# Designing a minibinder against a universal stress protein

The target is a universal stress protein from the PVC group.

Target sequence: MPFPTPNHIVVPVDFSADAFAALDLAIETANAASDITVVHVLPHLSPMEPGVAWKTVDDEKRAQHVREAFEKRLTDAKYEGLNYHVVVGDPGRSIADFAAKKGADLIVVPSHGRSGLQEILLGSVAERVVRLAHCPVLVIRK

Starting binder: RRRRLRMFLKMPDGPLVRVLEAVMFEGGDEFYVVKRGHVVKGKVKSLKEMVEILLEVFEEIAEENENAVNPVLELDEEDEQ

All structures and outcomes described here come from computer models, and none has been checked in the laboratory.

## The binder's fifth strand and its helix

Binder N70, in the fifth strand, rests against target C135 and hydrogen-bonds to its backbone. What follows from changing N to D at position 70?

Predicted binding is weaker, so the starting design remains the baseline, the best design so far and the one each new variant is built on. D70 keeps its hold on C135 and also touches target P136, but binder K10 loses its hydrogen bond to the backbone of target R131. A negative charge may be less comfortable than a neutral amide near backbone carbonyls.

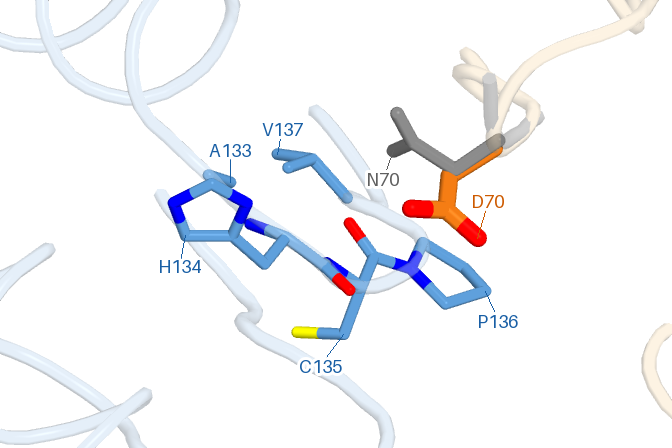
N to D at position 70, with the old side chain in gray, the new one in orange and target residues A133 to V137 in blue. The close-ups each come from a single predicted structure, whose polar contacts are dashed; some don't hold up in repeat predictions, and the text doesn't count them.

Binder K48 lies against target T29, A30 and N31, hydrogen-bonding to N31, while binder E56 touches target F3 and binder E74 forms a salt bridge with target R141. How does a variant fare with K to S at position 48, E to T at position 56 and E to Q at position 74?

It scores below the baseline. The binder docks differently, with S48 hydrogen-bonding to target E28 and neither T56 nor Q74 holding a lasting contact. The lost interactions probably matter, but no single mutation can be blamed.

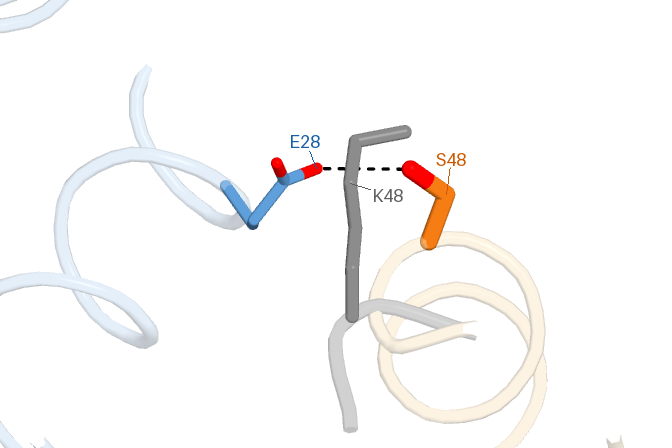
K to S at position 48 near target E28, with the old binder laid onto the new pose.

Binder L16, in a loop, touches target V130. What if L to W at position 16 joins K to H at position 48 and E to V at position 74, replacing the side chains that meet target N31 and R141?

The combination is expected to hurt. W16 adds target L117, H48 hydrogen-bonds to target T29 and N31, and V74 touches target I120 and R141. However, the salt bridge is gone, as are binder K10's hydrogen bonds to the target backbone at V130, R131 and A133. These polar losses may outweigh the added packing.

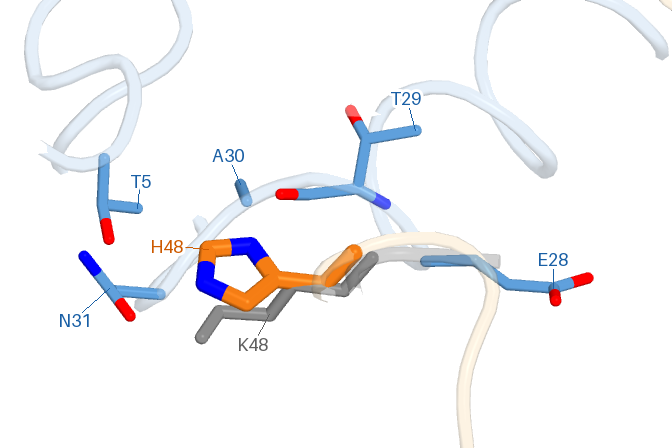
K to H at position 48, beside target T5 and E28 to N31.

Binder P71 sits against target P136 and shares a backbone hydrogen bond with target V137. What does P to V at position 71 do?

Predicted binding is stronger, and V71 enters the baseline. Its own contacts match proline's, but binder F8 and E74 now reach target I120, and binder N70 takes over from K10 in bonding to the backbone of target A133. Valine suits a β-strand much better than proline does, so it plausibly helps the strand settle against the target.

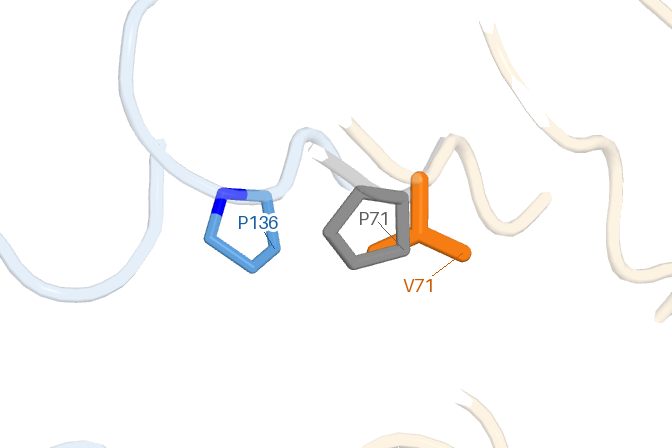
P to V at position 71, next to target P136.

Binder N70 now hydrogen-bonds to the target backbone at A133 and C135. How does N to I at position 70 compare?

This variant scores far below the baseline. I70 touches target V130 instead, and although binder F58 gains target P136, binder F8 and K10 lose target I120 and R131, respectively. Isoleucine's side chain cannot form hydrogen bonds. Together with the aspartate result, this suggests a site suited to a neutral, polar group.

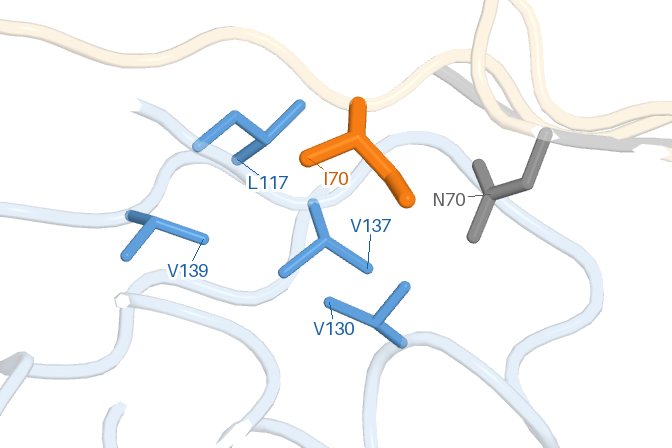
N to I at position 70 with target L117, V130, V137 and V139, the old binder laid onto the new pose.

## Side chains facing the target's nonpolar patches

In the binder's first strand, F8 leans on target I120. What is the effect of F to K at position 8?

Predicted binding is about the same, and the baseline keeps F8. K8 finds no regular partner, and binder E74 also slips away from I120. Contact with that target residue therefore seems to contribute little.

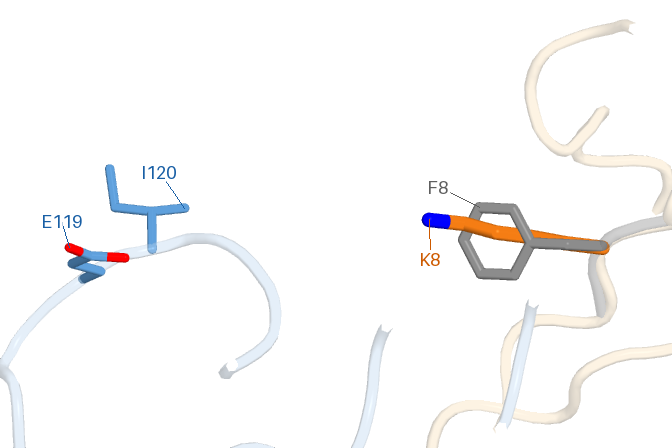
F to K at position 8, near target E119 and I120.

On the binder's helix, E52 touches target T5. Where does E to S at position 52 leave the design?

It ends up roughly level with the baseline, so E52 stays. S52 hydrogen-bonds to T5 and touches target F3, while binder K48 loses its packing against target A30 and N31. The gains and losses may cancel.

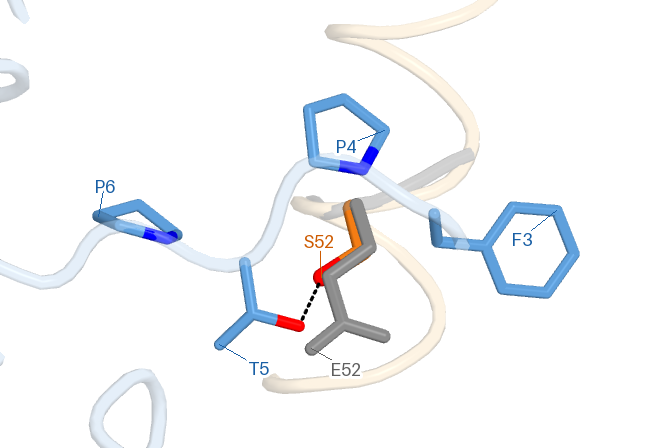
E to S at position 52, alongside target F3 to P6.

Binder L47, also on the helix, nestles against target L25 and T29. What comes of L to I at position 47?

The mutation is expected to hurt. I47 touches target E28 in place of L25 and T29. Isoleucine is the same size as leucine but branches closer to the backbone, so its shape probably fits this patch less well.

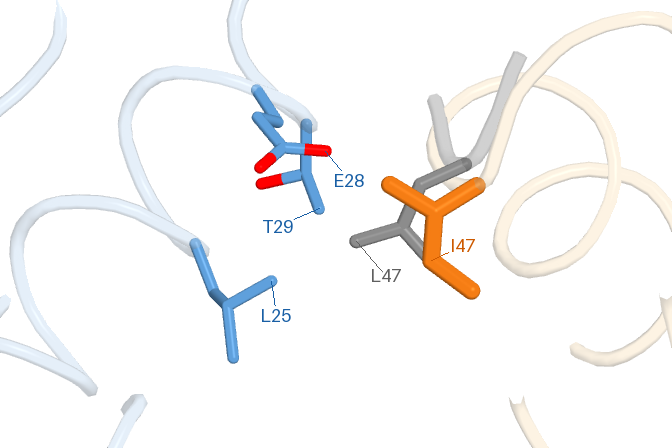
L to I at position 47, facing target L25, E28 and T29.

In the fifth strand, binder V72 meets target V130. How does the design respond to V to H at position 72?

Predicted binding is much weaker. H72 reaches both V130 and V139 on the target, but binder F8, K10 and L16 lose their packing against target I120, R131 and V130, respectively. A larger, polar ring in this nonpolar spot may push its neighbours off the surface.

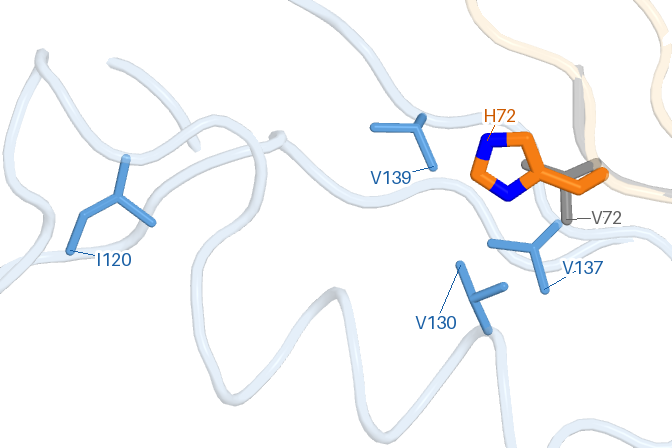
V to H at position 72, among target I120, V130, V137 and V139.

## The binder's loops, early strands and helix

Binder P15 grazes target Q118, binder R18 forms a salt bridge with target E119, and binder K41 has no consistent target contact. What happens with P to E at position 15, R to A at position 18 and K to Y at position 41?

The variant falls far below the baseline. It has no reliably modelled binding position, so there are no new contacts to explain the drop. The shift toward negative charge or a change in loop shape could contribute, but the mutations cannot be separated.

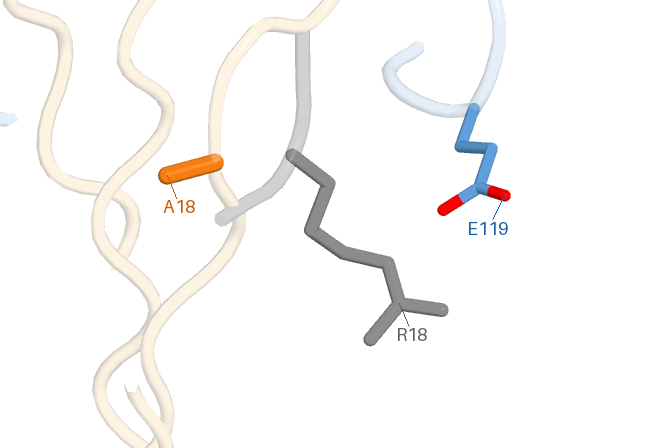
R to A at position 18 near target E119, with the variant laid onto the baseline's pose.

Binder K10 engages target V130 and R131, and binder L47 touches target L25 and T29. Binder L73 lies against target L138 while pairing its backbone with target V137 and V139. What results from K to H at position 10, L to A at position 47 and L to A at position 73?

Together they are expected to hurt badly, and the binder can no longer be placed with confidence. Trimming both leucines removes nonpolar surface that covered the target, a plausible cause, though the loss of K10 may also count.

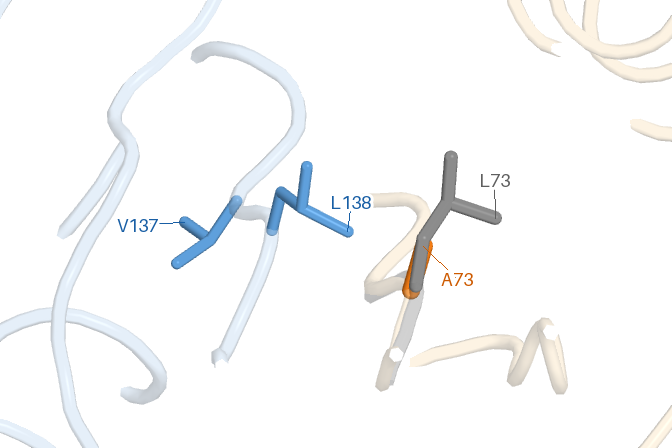
L to A at position 73, beside target V137 and L138.

Binder K48 contacts target T29 to N31, binder E52 touches target T5, and binder N70 bonds to target A133 and C135. How do K to N at position 48, E to Y at position 52 and N to M at position 70 work together?

Predicted binding is far weaker. N48 retains the hydrogen bond to N31, and both N48 and Y52 bond to the backbone of T29. M70 merely touches target P136, while binder L47 loses target T29 and binder V72 loses target V130. Losing N70's hydrogen bonds is a likely contributor, given the isoleucine variant, but it is not isolated here.

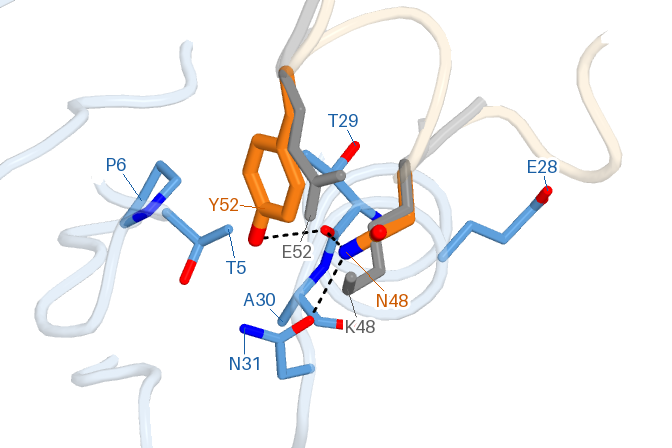
K to N at position 48 and E to Y at position 52, with target T5, P6 and E28 to N31.

Binder P15, R18 and K48 meet target Q118, E119 and the T29 to N31 stretch, respectively. What about P to K at position 15, R to N at position 18 and K to E at position 48?

This set scores below the baseline. K15 and E48 hold no lasting contacts, and N18 only brushes E119. Binder R6 gains a bond to the backbone of E119, but target R141 loses its packing with binder E74 and has the like charge of binder R4 nearby. That repulsion and the lost K48 contacts may both play a part.

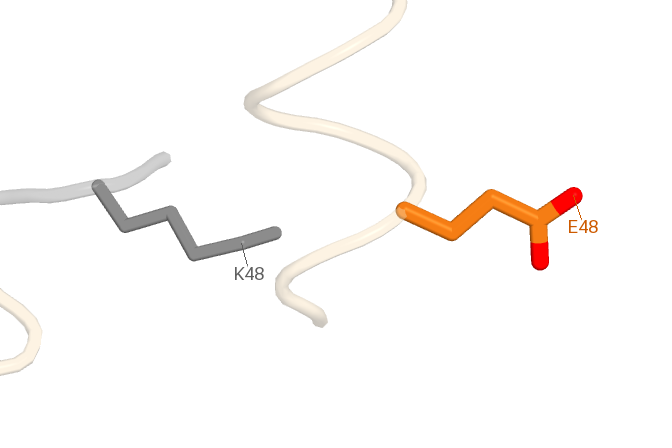
K to E at position 48, with the old binder laid onto the new pose and no target residue close enough to draw.

Binder P15 and R18 still face target Q118 and E119, and binder L47 rests on target L25 and T29. What is predicted for P to R at position 15, R to E at position 18 and L to F at position 47?

Binding is predicted to be weaker. R15 and E18 have no regular partners, while F47 keeps leucine's. Binder F8 and E74 move from target I120 to target L117 and G116, and binder L55 loses target P136. The bulkier ring might nudge the helix, though the other mutations could be responsible.

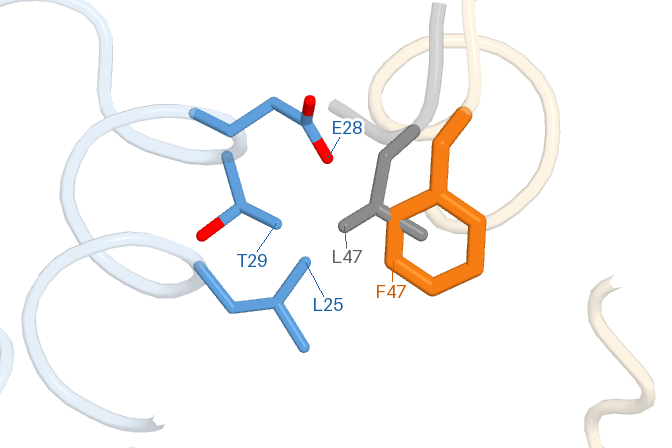
L to F at position 47, facing target L25, E28 and T29.

## In and around the strand pairing

Binder R18 pairs with target E119, binder A68 sits in a loop without a regular target contact, and binder D76 touches target R141. How does the design do with R to E at position 18, A to I at position 68 and D to E at position 76?

It scores above the baseline, and all three mutations are carried forward. E18 gives up the salt bridge, I68 makes no lasting contact, E76 still touches R141, and binder E74 loses target I120. The contacts do not explain the gain, although they suggest that the bridge to E119 is dispensable.

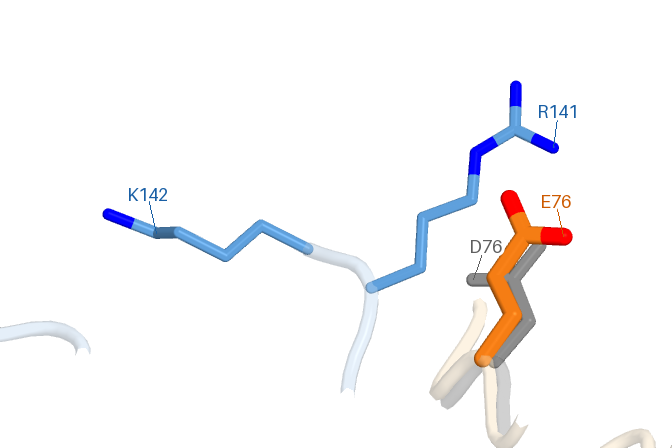
D to E at position 76, near target R141 and K142.

Binder L75 touches target L25 and I140 and pairs its backbone with target V139 and R141. What does L to F at position 75 bring?

There is little change in predicted binding, and L75 is retained. F75 makes the same contacts, so the site appears to have room for a larger nonpolar side chain without rewarding it.

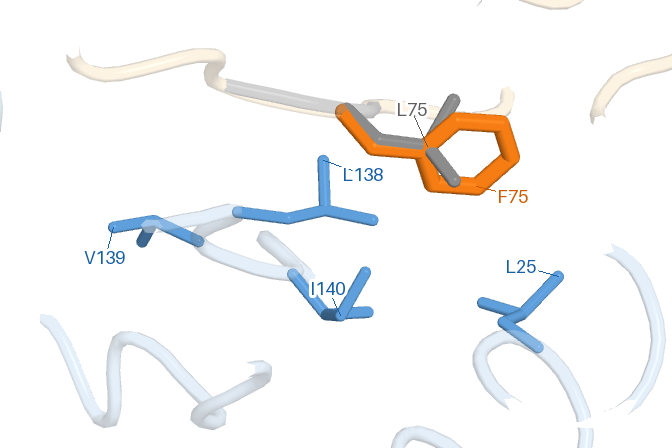
L to F at position 75, with target L25 and L138 to I140.

Binder V51 skims target T29, binder E56 touches target F3, and binder L73 covers target L138 within the paired strands. What follows from V to Q at position 51, E to W at position 56 and L to S at position 73?

Predicted binding is much weaker, and no dependable arrangement of the complex emerges. As in the variant with alanine at 73, a small side chain may leave L138 poorly covered. Both variants carry other mutations, so this remains an inference.

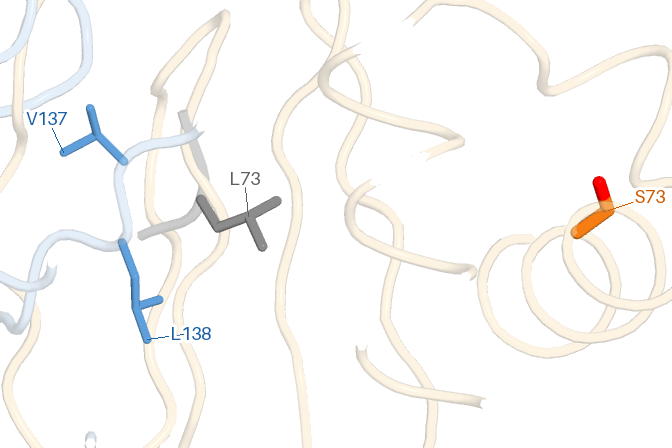
L to S at position 73 beside target V137 and L138, with the variant laid onto the baseline's pose.

Binder V33, in the third strand, makes no persistent contact with the target. How does V to E at position 33 score?

It is about even with the baseline, which keeps V33. E33 does not engage the target either, which probably explains why the new charge matters little.

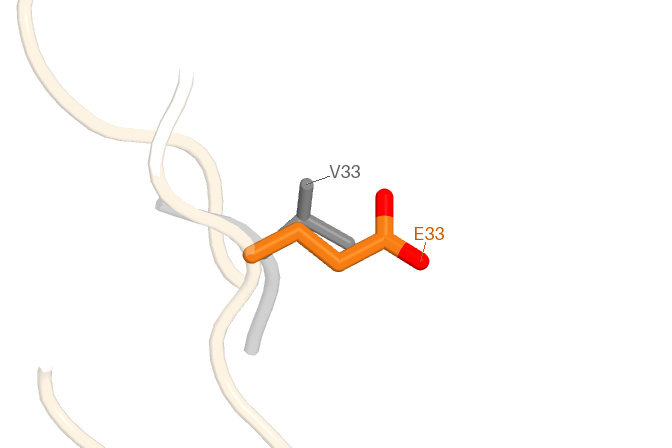
V to E at position 33, with no target residue close enough to draw.

Binder L73 lies against target L138, with backbone hydrogen bonds to target V137 and V139. What is the result of L to V at position 73?

The mutation is expected neither to help nor to hurt appreciably, so L73 stays. V73 preserves those contacts, though binder L75 loses its packing with target L25 and I140, and binder K10 loses its bond to target V130. A smaller, branched nonpolar side chain seems sufficient here.

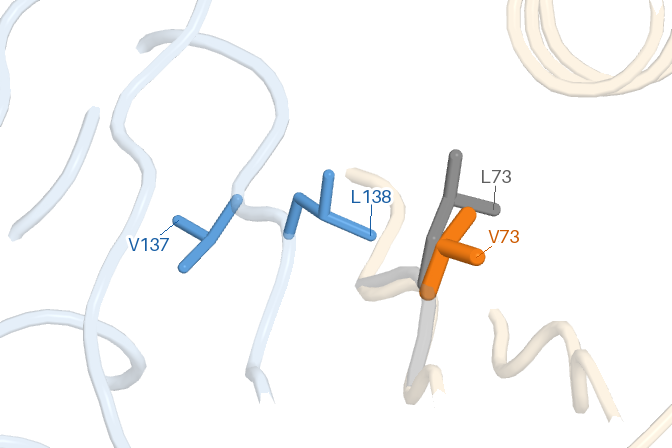
L to V at position 73, beside target V137 and L138.

## The whole interface

The best design overall carries R to E at position 18, A to I at position 68, P to V at position 71 and D to E at position 76. It scores far above the starting binder, and its interface is modelled with confidence.

Final binder: RRRRLRMFLKMPDGPLVEVLEAVMFEGGDEFYVVKRGHVVKGKVKSLKEMVEILLEVFEEIAEENENIVNVVLELEEEDEQ

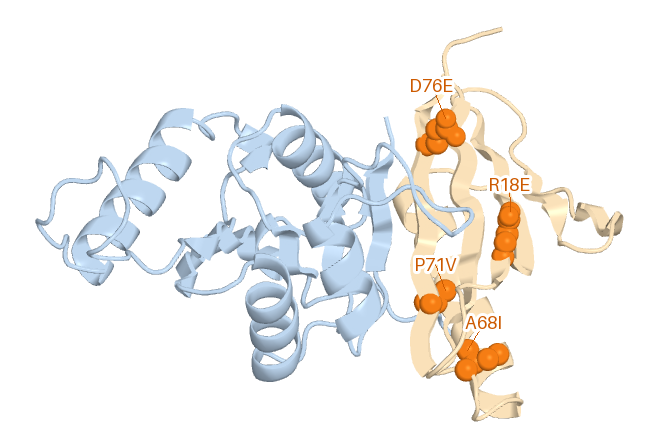
The final complex, with the target in pale blue, the binder in pale orange and the side chains that differ from the start as orange spheres.

The predictions favor a binder strand that pairs its backbone with target V137, V139 and R141. Along that strand they favor asparagine at 70 for hydrogen bonds to the target backbone, valine over proline at 71, and a compact nonpolar residue at 72 against target V130. Leucine or valine serves at 73, and leucine or phenylalanine at 75.

Around the strand, the favored design keeps binder L47 against target L25 and T29, binder K48 at target N31, and binder K10 on the backbone of target V130 and R131, although those lysines change only in combined variants. Binder positions 8, 33 and 52 tolerate the substitutions tried, and a salt bridge to target E119 appears optional.

The predictions argue against aspartate or isoleucine at binder position 70, histidine at 72 and isoleucine at 47. With less certainty, they also argue against shrinking position 73 to alanine or serine, or removing the negative charge at 74 beside target R141.